Engineer: An arginine on a helix of the target sits among several side chains of our nanobody. The target is the CRISPR-associated protein Csx16 from Pseudomonadota, possibly just one domain of it.

Its sequence is: MTIWFVSRHAGAIAWAKARGLPIDRWVTHLDVALIQTGDTVIGTLPVHLAGQVCDCGAGFYFLSLDVPEHWRGQELTTEQMQQVSCSLRRYQITPMHDAPGWPSS

The starting nanobody, numbered sequentially along its chain, is: QVQLAESGGGLVQPGGSLRLSCSASGGLGDIVLAGWYRQAPGKQRELVASIFDLSPPRTNYADSVKGRFTISRDNVEKRVYLEMNNLKPEDTAVYYCNATDYRGDYWGQGTQVTVSS

Backbone model:
Amino acid sequence: MTIWFVSRHAGAIAWAKARGLPIDRWVTHLDVALIQTGDTVIGTLPVHLAGQVCDCGAGFYFLSLDVPEHWRGQELTTEQMQQVSCSLRRYQITPMHDAPGWPSS
Amino acid sequence: QVQLAESGGGLVQPGGSLRLSCSASGGLGDIVLAGWYRQAPGKQRELVASIFDLSPPRTNYADSVKGRFTISRDNVEKRVYLEMNNLKPEDTAVYYCNATDYRGDYWGQGTQVTVSS
Repeated sequence: MTIWFVSRHAGAIAWAKARGLPIDRWVTHLDVALIQTGDTVIGTLPVHLAGQVCDCGAGFYFLSLDVPEHWRGQELTTEQMQQVSCSLRRYQITPMHDAPGWPSS
Repeated sequence: QVQLAESGGGLVQPGGSLRLSCSASGGLGDIVLAGWYRQAPGKQRELVASIFDLSPPRTNYADSVKGRFTISRDNVEKRVYLEMNNLKPEDTAVYYCNATDYRGDYWGQGTQVTVSS
């Protein structure tokens, strides 16, 4: 079982390392074909890819990153990265089918 | 409004043991990620141990504490624990608990641990 971290944001990567998340694979783009049942994916994904992760029987944890506006557009120091606020939430994402009674095209 | 509070710190001789506890008030949700951090005077705060809420939970430890310290948590009581054994003078620091839920990332105020003859 593999724990994946998916992000392009240096602040998110720094937070995950500082919090000691047990990451096996760090990627900027997730190839869903590599995801196996029982894997865990942490980070950010387009909704349809997060849905495919869930369909594979993997867990998906969305990382919300709060960077103060005056830090935007600059390389964060180690101390600034330690102050970045985050939250984690597990989601089960499933496509909805058409509502009963709506005509199909 | 979530407040974390640490307890169980104190003075202990080298080779001794302590158990730190972290409790929450103000409506902490299910803990997704928790950790213990420490800061000695003149040094940066460092990760001691973390626990990620999988089945089974996954833990991570600083190399300097592996085999001596154990992190655990109780999601029913919203508590986080650090069992510290075979304590060394180098373990002297203020210890902080941290917990992350679906809304935020919270810190306690710290508890002093002193390991001295």

Where does that arginine fit in?

Analyst: It is target R19, near W15, and the site runs from their helix across a loop at G20 to P22 and onto strands carrying Y61 and L88. Every structure and change in binding here is a prediction, not a measurement. Each trial is compared with the template, the best design so far.

Engineer: The first trial is Y102P, in the binder's CDR3, where tyrosine rests against target R89. How does it fare?

Analyst: It ranks better and becomes the template. Proline keeps that contact, and its backbone gains a hydrogen bond to target S87. Its ring may hold the loop in a shape that suits this strand.

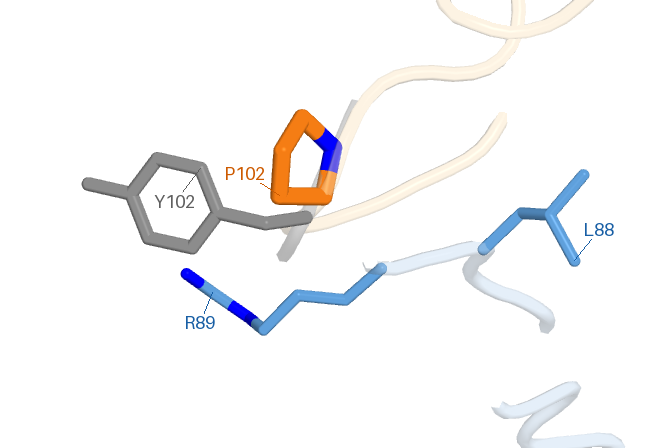
Y102P beside target L88 and R89, with the old side chain gray, the new one orange and target residues blue. Here and below, any dashes link polar atoms that lie close in one sampled model; some don't hold up in repeat predictions, and the text doesn't count them.

Engineer: What about G104K? That CDR3 glycine only grazes target C86 and S87.

Analyst: The ranking is about the same, so the template stays. Lysine hardly reaches them either. Binder D105 gains a hydrogen bond to the target's C86 backbone while binder D101 loses its backbone bond to target L88, perhaps an even trade.

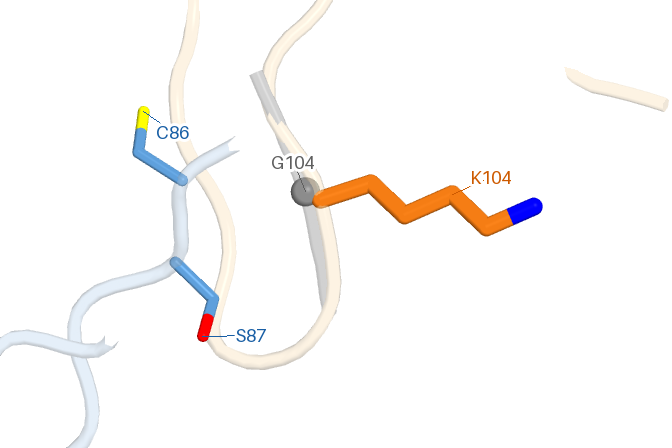
G104K with target C86 and S87.

Engineer: In CDR2, L54 lies against target I3 and Y61. What does L54I do?

Analyst: Predicted binding hardly moves, and leucine stays. Isoleucine, similarly sized and hydrophobic, touches the same residues.

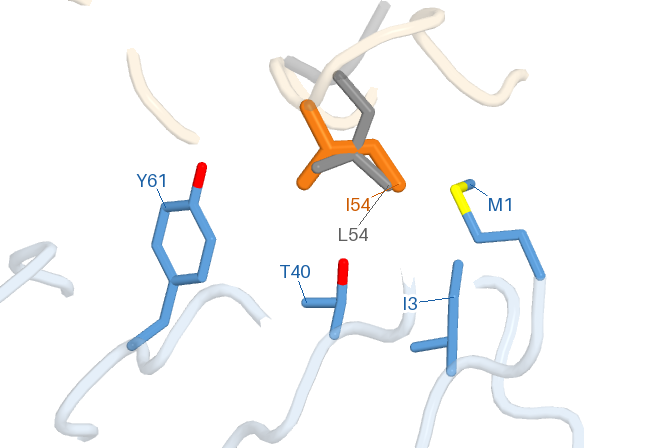
L54I with target M1, I3, T40 and Y61.

Engineer: And F52Y+L54M? Alongside that leucine, binder F52 nestles among target L21, P22, T40, I42 and Y61.

Analyst: The modelled interaction gets far weaker, and both swaps are dropped. Tyrosine keeps P22 and I42 and reaches I3, but loses the others, while methionine finds no lasting contact. Binder P102 also loses its bond to target S87. A hydroxyl may fit this largely hydrophobic patch poorly, but neither swap can be blamed separately.

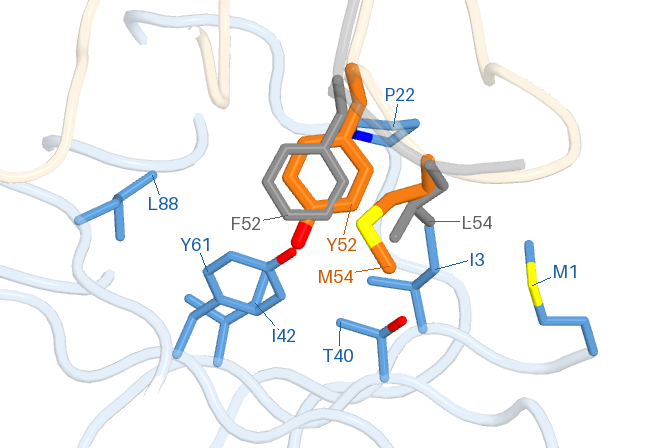
F52Y+L54M with target residues including P22, I42 and Y61.

Engineer: Binder S50, also in CDR2, touches target G20 and hydrogen-bonds to its backbone. How about S50T?

Analyst: It ranks about level, so serine remains. Threonine makes the same bond, presumably through its own hydroxyl, though binder F52 loses contact with target L21.

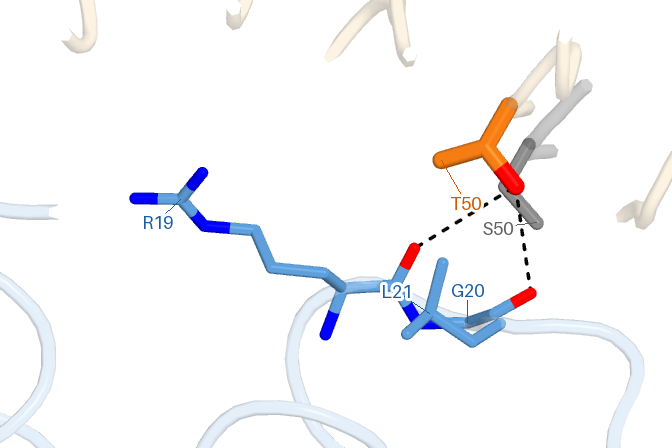
S50T with target R19, G20 and L21.

Engineer: Does G104N change anything, given how lightly that glycine meets target C86 and S87?

Analyst: Very little in the predictions, and it isn't kept. Asparagine only brushes those residues and target S85, suggesting that this position lies at the margin of the interface.

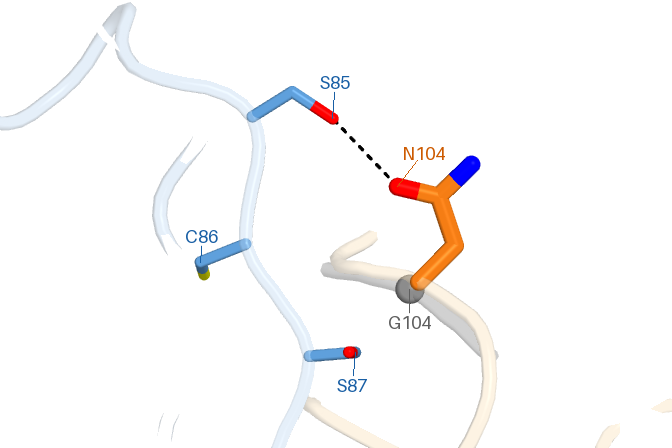
G104N with target S85, C86 and S87.

Engineer: Next door, binder D105 forms a salt bridge with target R19 and touches C86. What happens with D105Y?

Analyst: It is predicted to impair binding greatly, so aspartate stays. Tyrosine hydrogen-bonds to target R19 and the Q82 backbone, but cannot pair charges. Binder T100 also loses target S87, and binder D101 its backbone bond to target L88. Losing the charge and disturbing the loop probably outweigh the new contacts.

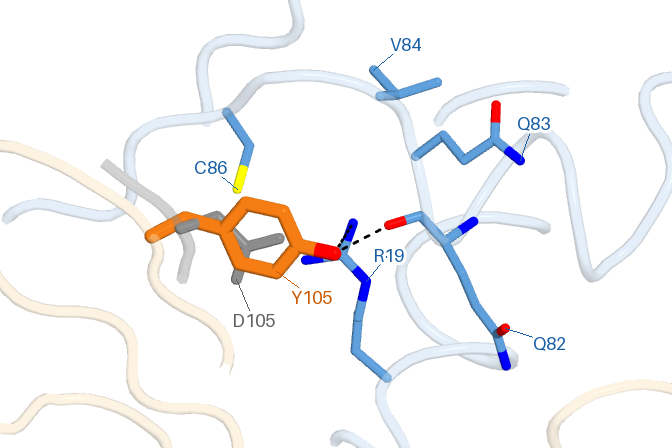
D105Y with target residues including R19, Q82 and C86.

Engineer: That T100, in CDR3, sits against target S87 and L88. What of T100V?

Analyst: The modelled interaction gets stronger, and valine joins the template. It keeps both contacts and adds target W15. Exchanging a hydroxyl for a methyl preserves the shape and likely suits the hydrophobic surface between W15 and L88.

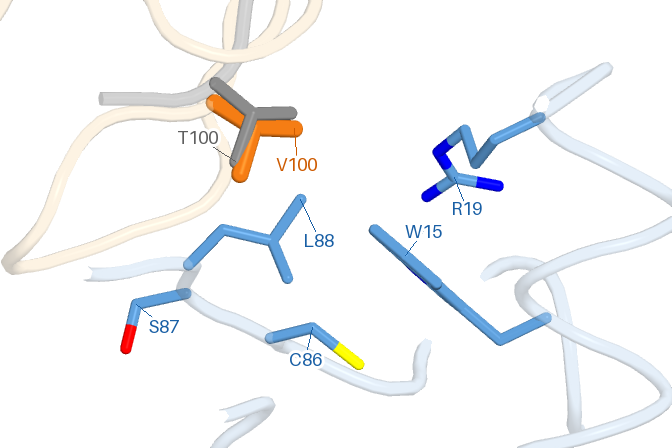
T100V with target W15, R19, C86, S87 and L88.

Engineer: With valine touching target W15, S87 and L88, how does V100F compare?

Analyst: It ranks worse, so we keep valine. Phenylalanine adds target C86, but binder L33 loses target R19, binder F52 loses target L21, and binder Y37 loses its hydrogen bond to the target's A18 backbone. The bulky ring seems to shift the binder's seating.

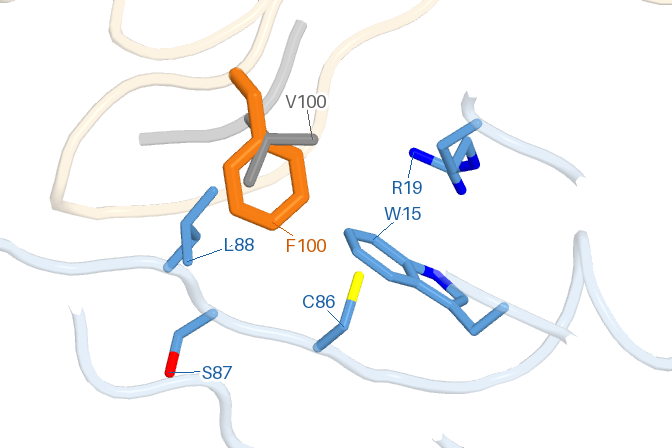
V100F with target W15, R19, C86, S87 and L88.

Engineer: What if L54Q replaces the leucine beside target I3 and Y61?

Analyst: There is no real predicted change, and the template stands. Glutamine keeps I3 and gives up Y61 for a hydrogen bond to target T40, so this spot apparently accepts a polar group.

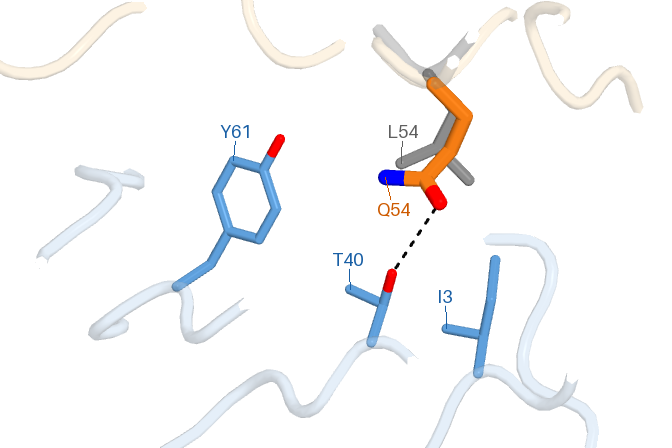
L54Q with target I3, T40 and Y61.

Engineer: And S50E, at the serine bonded to the target's G20 backbone?

Analyst: That ranks far worse and is discarded. Glutamate loses the bond and scarcely meets target R19, G20 or L21. Binder Y37 loses target A18 and R19 as well. A longer, charged side chain probably cannot settle this close to the target's backbone, even with an arginine nearby.

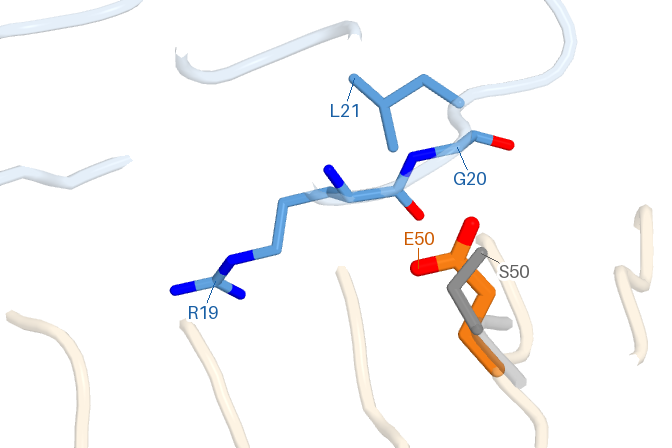
S50E with target R19, G20 and L21.

Engineer: L54V shortens the side chain that meets target I3 and Y61. Does that matter?

Analyst: The modelled interaction is about as strong, and leucine is retained. Valine touches target M1 and T40 instead, while binder F52 picks up target I3 and T40, which may compensate.

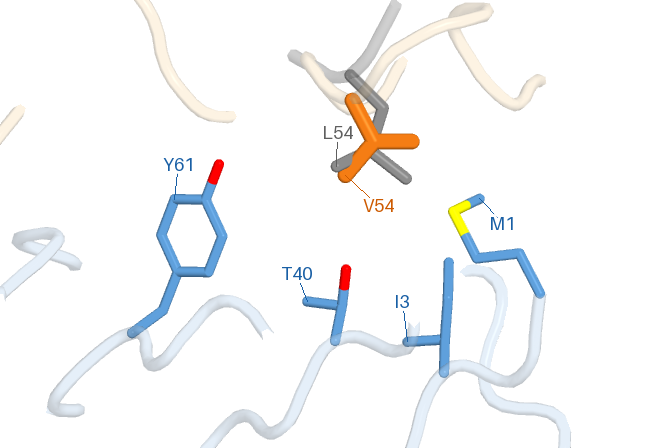
L54V with target M1, I3, T40 and Y61.

Engineer: Now L33N+S50T. Binder L33, in CDR1, leans on target W15, R19 and L21, and S50 bonds to the target's G20 backbone. What follows?

Analyst: The pair is predicted to improve binding, and both enter the template. Asparagine keeps L21 and hydrogen-bonds to the R19 backbone, while threonine preserves the G20 bond. Binder N60 loses its own bond to G20. S50T alone was neutral on an earlier template, which points toward asparagine satisfying a backbone group at the helix end, though the swaps may cooperate.

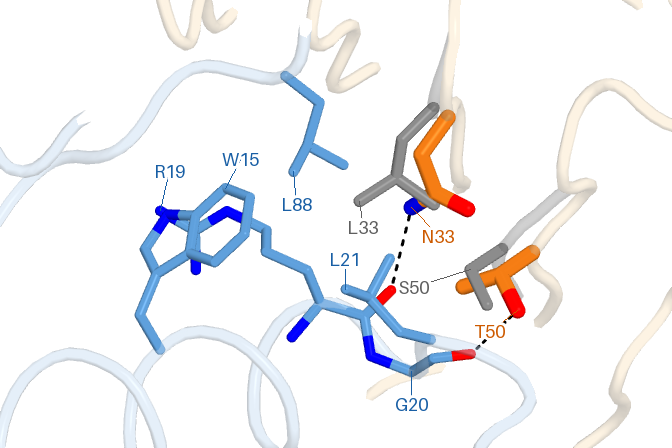
L33N+S50T with target W15, R19, G20, L21 and L88.

Engineer: Binder R103, in CDR3, just skims target S87 and R89. What does R103T bring?

Analyst: Much the same ranking, so arginine stays. Threonine barely reaches S87, and neither side chain seems to contribute much.

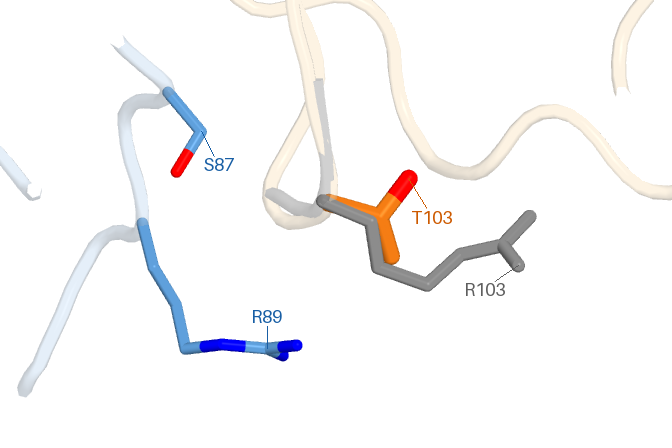
R103T with target S87 and R89.

Engineer: How about P102V? The proline touches target R89, and its backbone bonds to target S87.

Analyst: The modelled interaction gets weaker, and proline is kept. Valine makes both contacts too, so they don't explain the difference. Proline's rigidity may be what favors it over both valine and tyrosine.

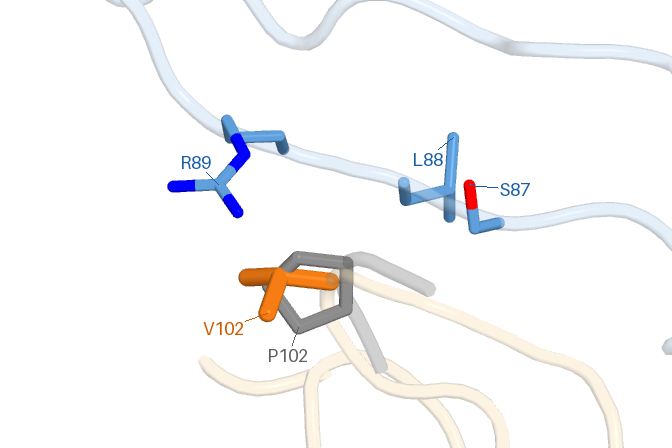
P102V with target S87, L88 and R89.

Engineer: Binder F52 currently contacts target L21, P22, I42 and Y61. What does F52W do?

Analyst: It is predicted to impair binding, leaving phenylalanine in place. Tryptophan keeps those partners and adds target L88, but binder L54 loses target I3. The larger ring may crowd the patch, though the contacts give no clear cause.

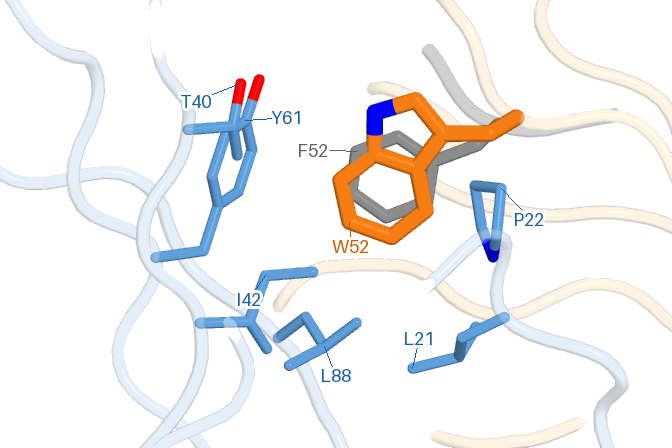
F52W with target L21, P22, T40, I42, Y61 and L88.

Engineer: And T50P, replacing the threonine that bonds to the target's G20 backbone?

Analyst: It ranks about equally, and threonine stays. Proline rests on G20 without the bond, and binder D53 gains a hydrogen bond to target Y61. Compactness may matter more here than the hydroxyl.

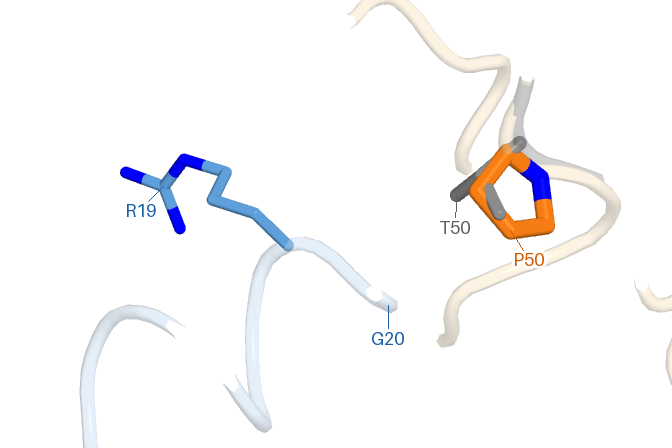
T50P with target R19 and G20.

Engineer: What about T50I, at that same bond to target G20?

Analyst: This one ranks worse and is set aside. Isoleucine touches target G20 and L21, but binder N33 loses both L21 and its bond to the R19 backbone. Binder Y37 moves its backbone partner from target A18 to R19. The extra bulk probably displaces the asparagine.

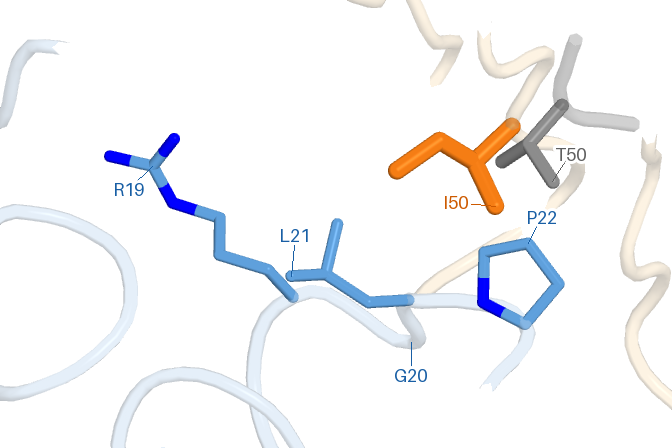
T50I with target R19, G20, L21 and P22.

Engineer: Binder D105 now pairs with target R19 while touching and hydrogen-bonding to W15. How does D105E fare?

Analyst: Predicted binding is essentially unchanged, so aspartate remains. Glutamate preserves those interactions and adds a hydrogen bond to target S85, while binder Y37 loses its bond to target A18. Set beside tyrosine, this suggests that the negative charge matters more than its exact reach.

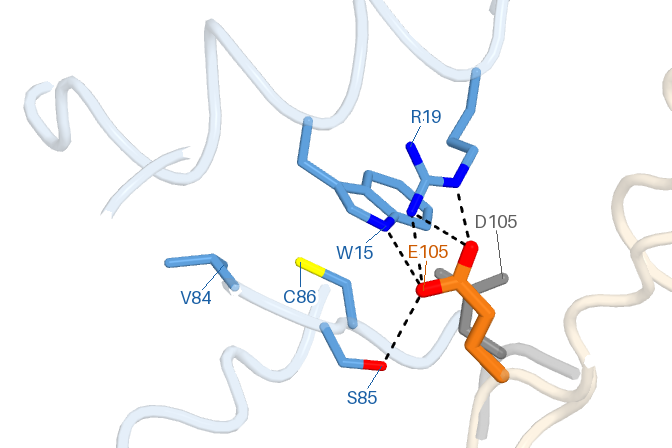
D105E with target W15, R19, V84, S85 and C86.

Engineer: Which design comes out best overall?

Analyst: The one carrying L33N+S50T+T100V+Y102P. It ranks far better than the start, and its interface is predicted with confidence.

Its sequence is: QVQLAESGGGLVQPGGSLRLSCSASGGLGDIVNAGWYRQAPGKQRELVATIFDLSPPRTNYADSVKGRFTISRDNVEKRVYLEMNNLKPEDTAVYYCNAVDPRGDYWGQGTQVTVSS

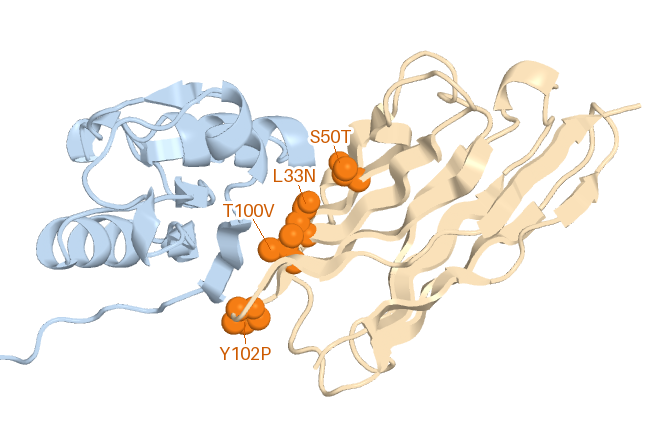
The whole final complex, with the target pale blue, the binder pale orange and side chains that differ from the start as orange spheres.

Engineer: So what does this target want from a binder?

Analyst: The predictions favor an acidic side chain at binder position 105 to pair with target R19, and a small hydrophobic one, valine, at 100 between target W15 and L88. Proline is preferred at 102, beside the backbone bond from binder D101 to target L88. Along the target's R19 and G20 backbone, they favor asparagine at binder 33 with a compact residue such as threonine at 50. Phenylalanine at 52 covers the hydrophobic patch of target L21, P22, I42 and Y61.

Binder positions 54, 103 and 104 tolerate the single swaps tried, without predicted gain. The predictions argue against larger or charged residues at 50, tryptophan at 52, F52Y+L54M, an aromatic ring at 100, and trading the acid at 105 for tyrosine.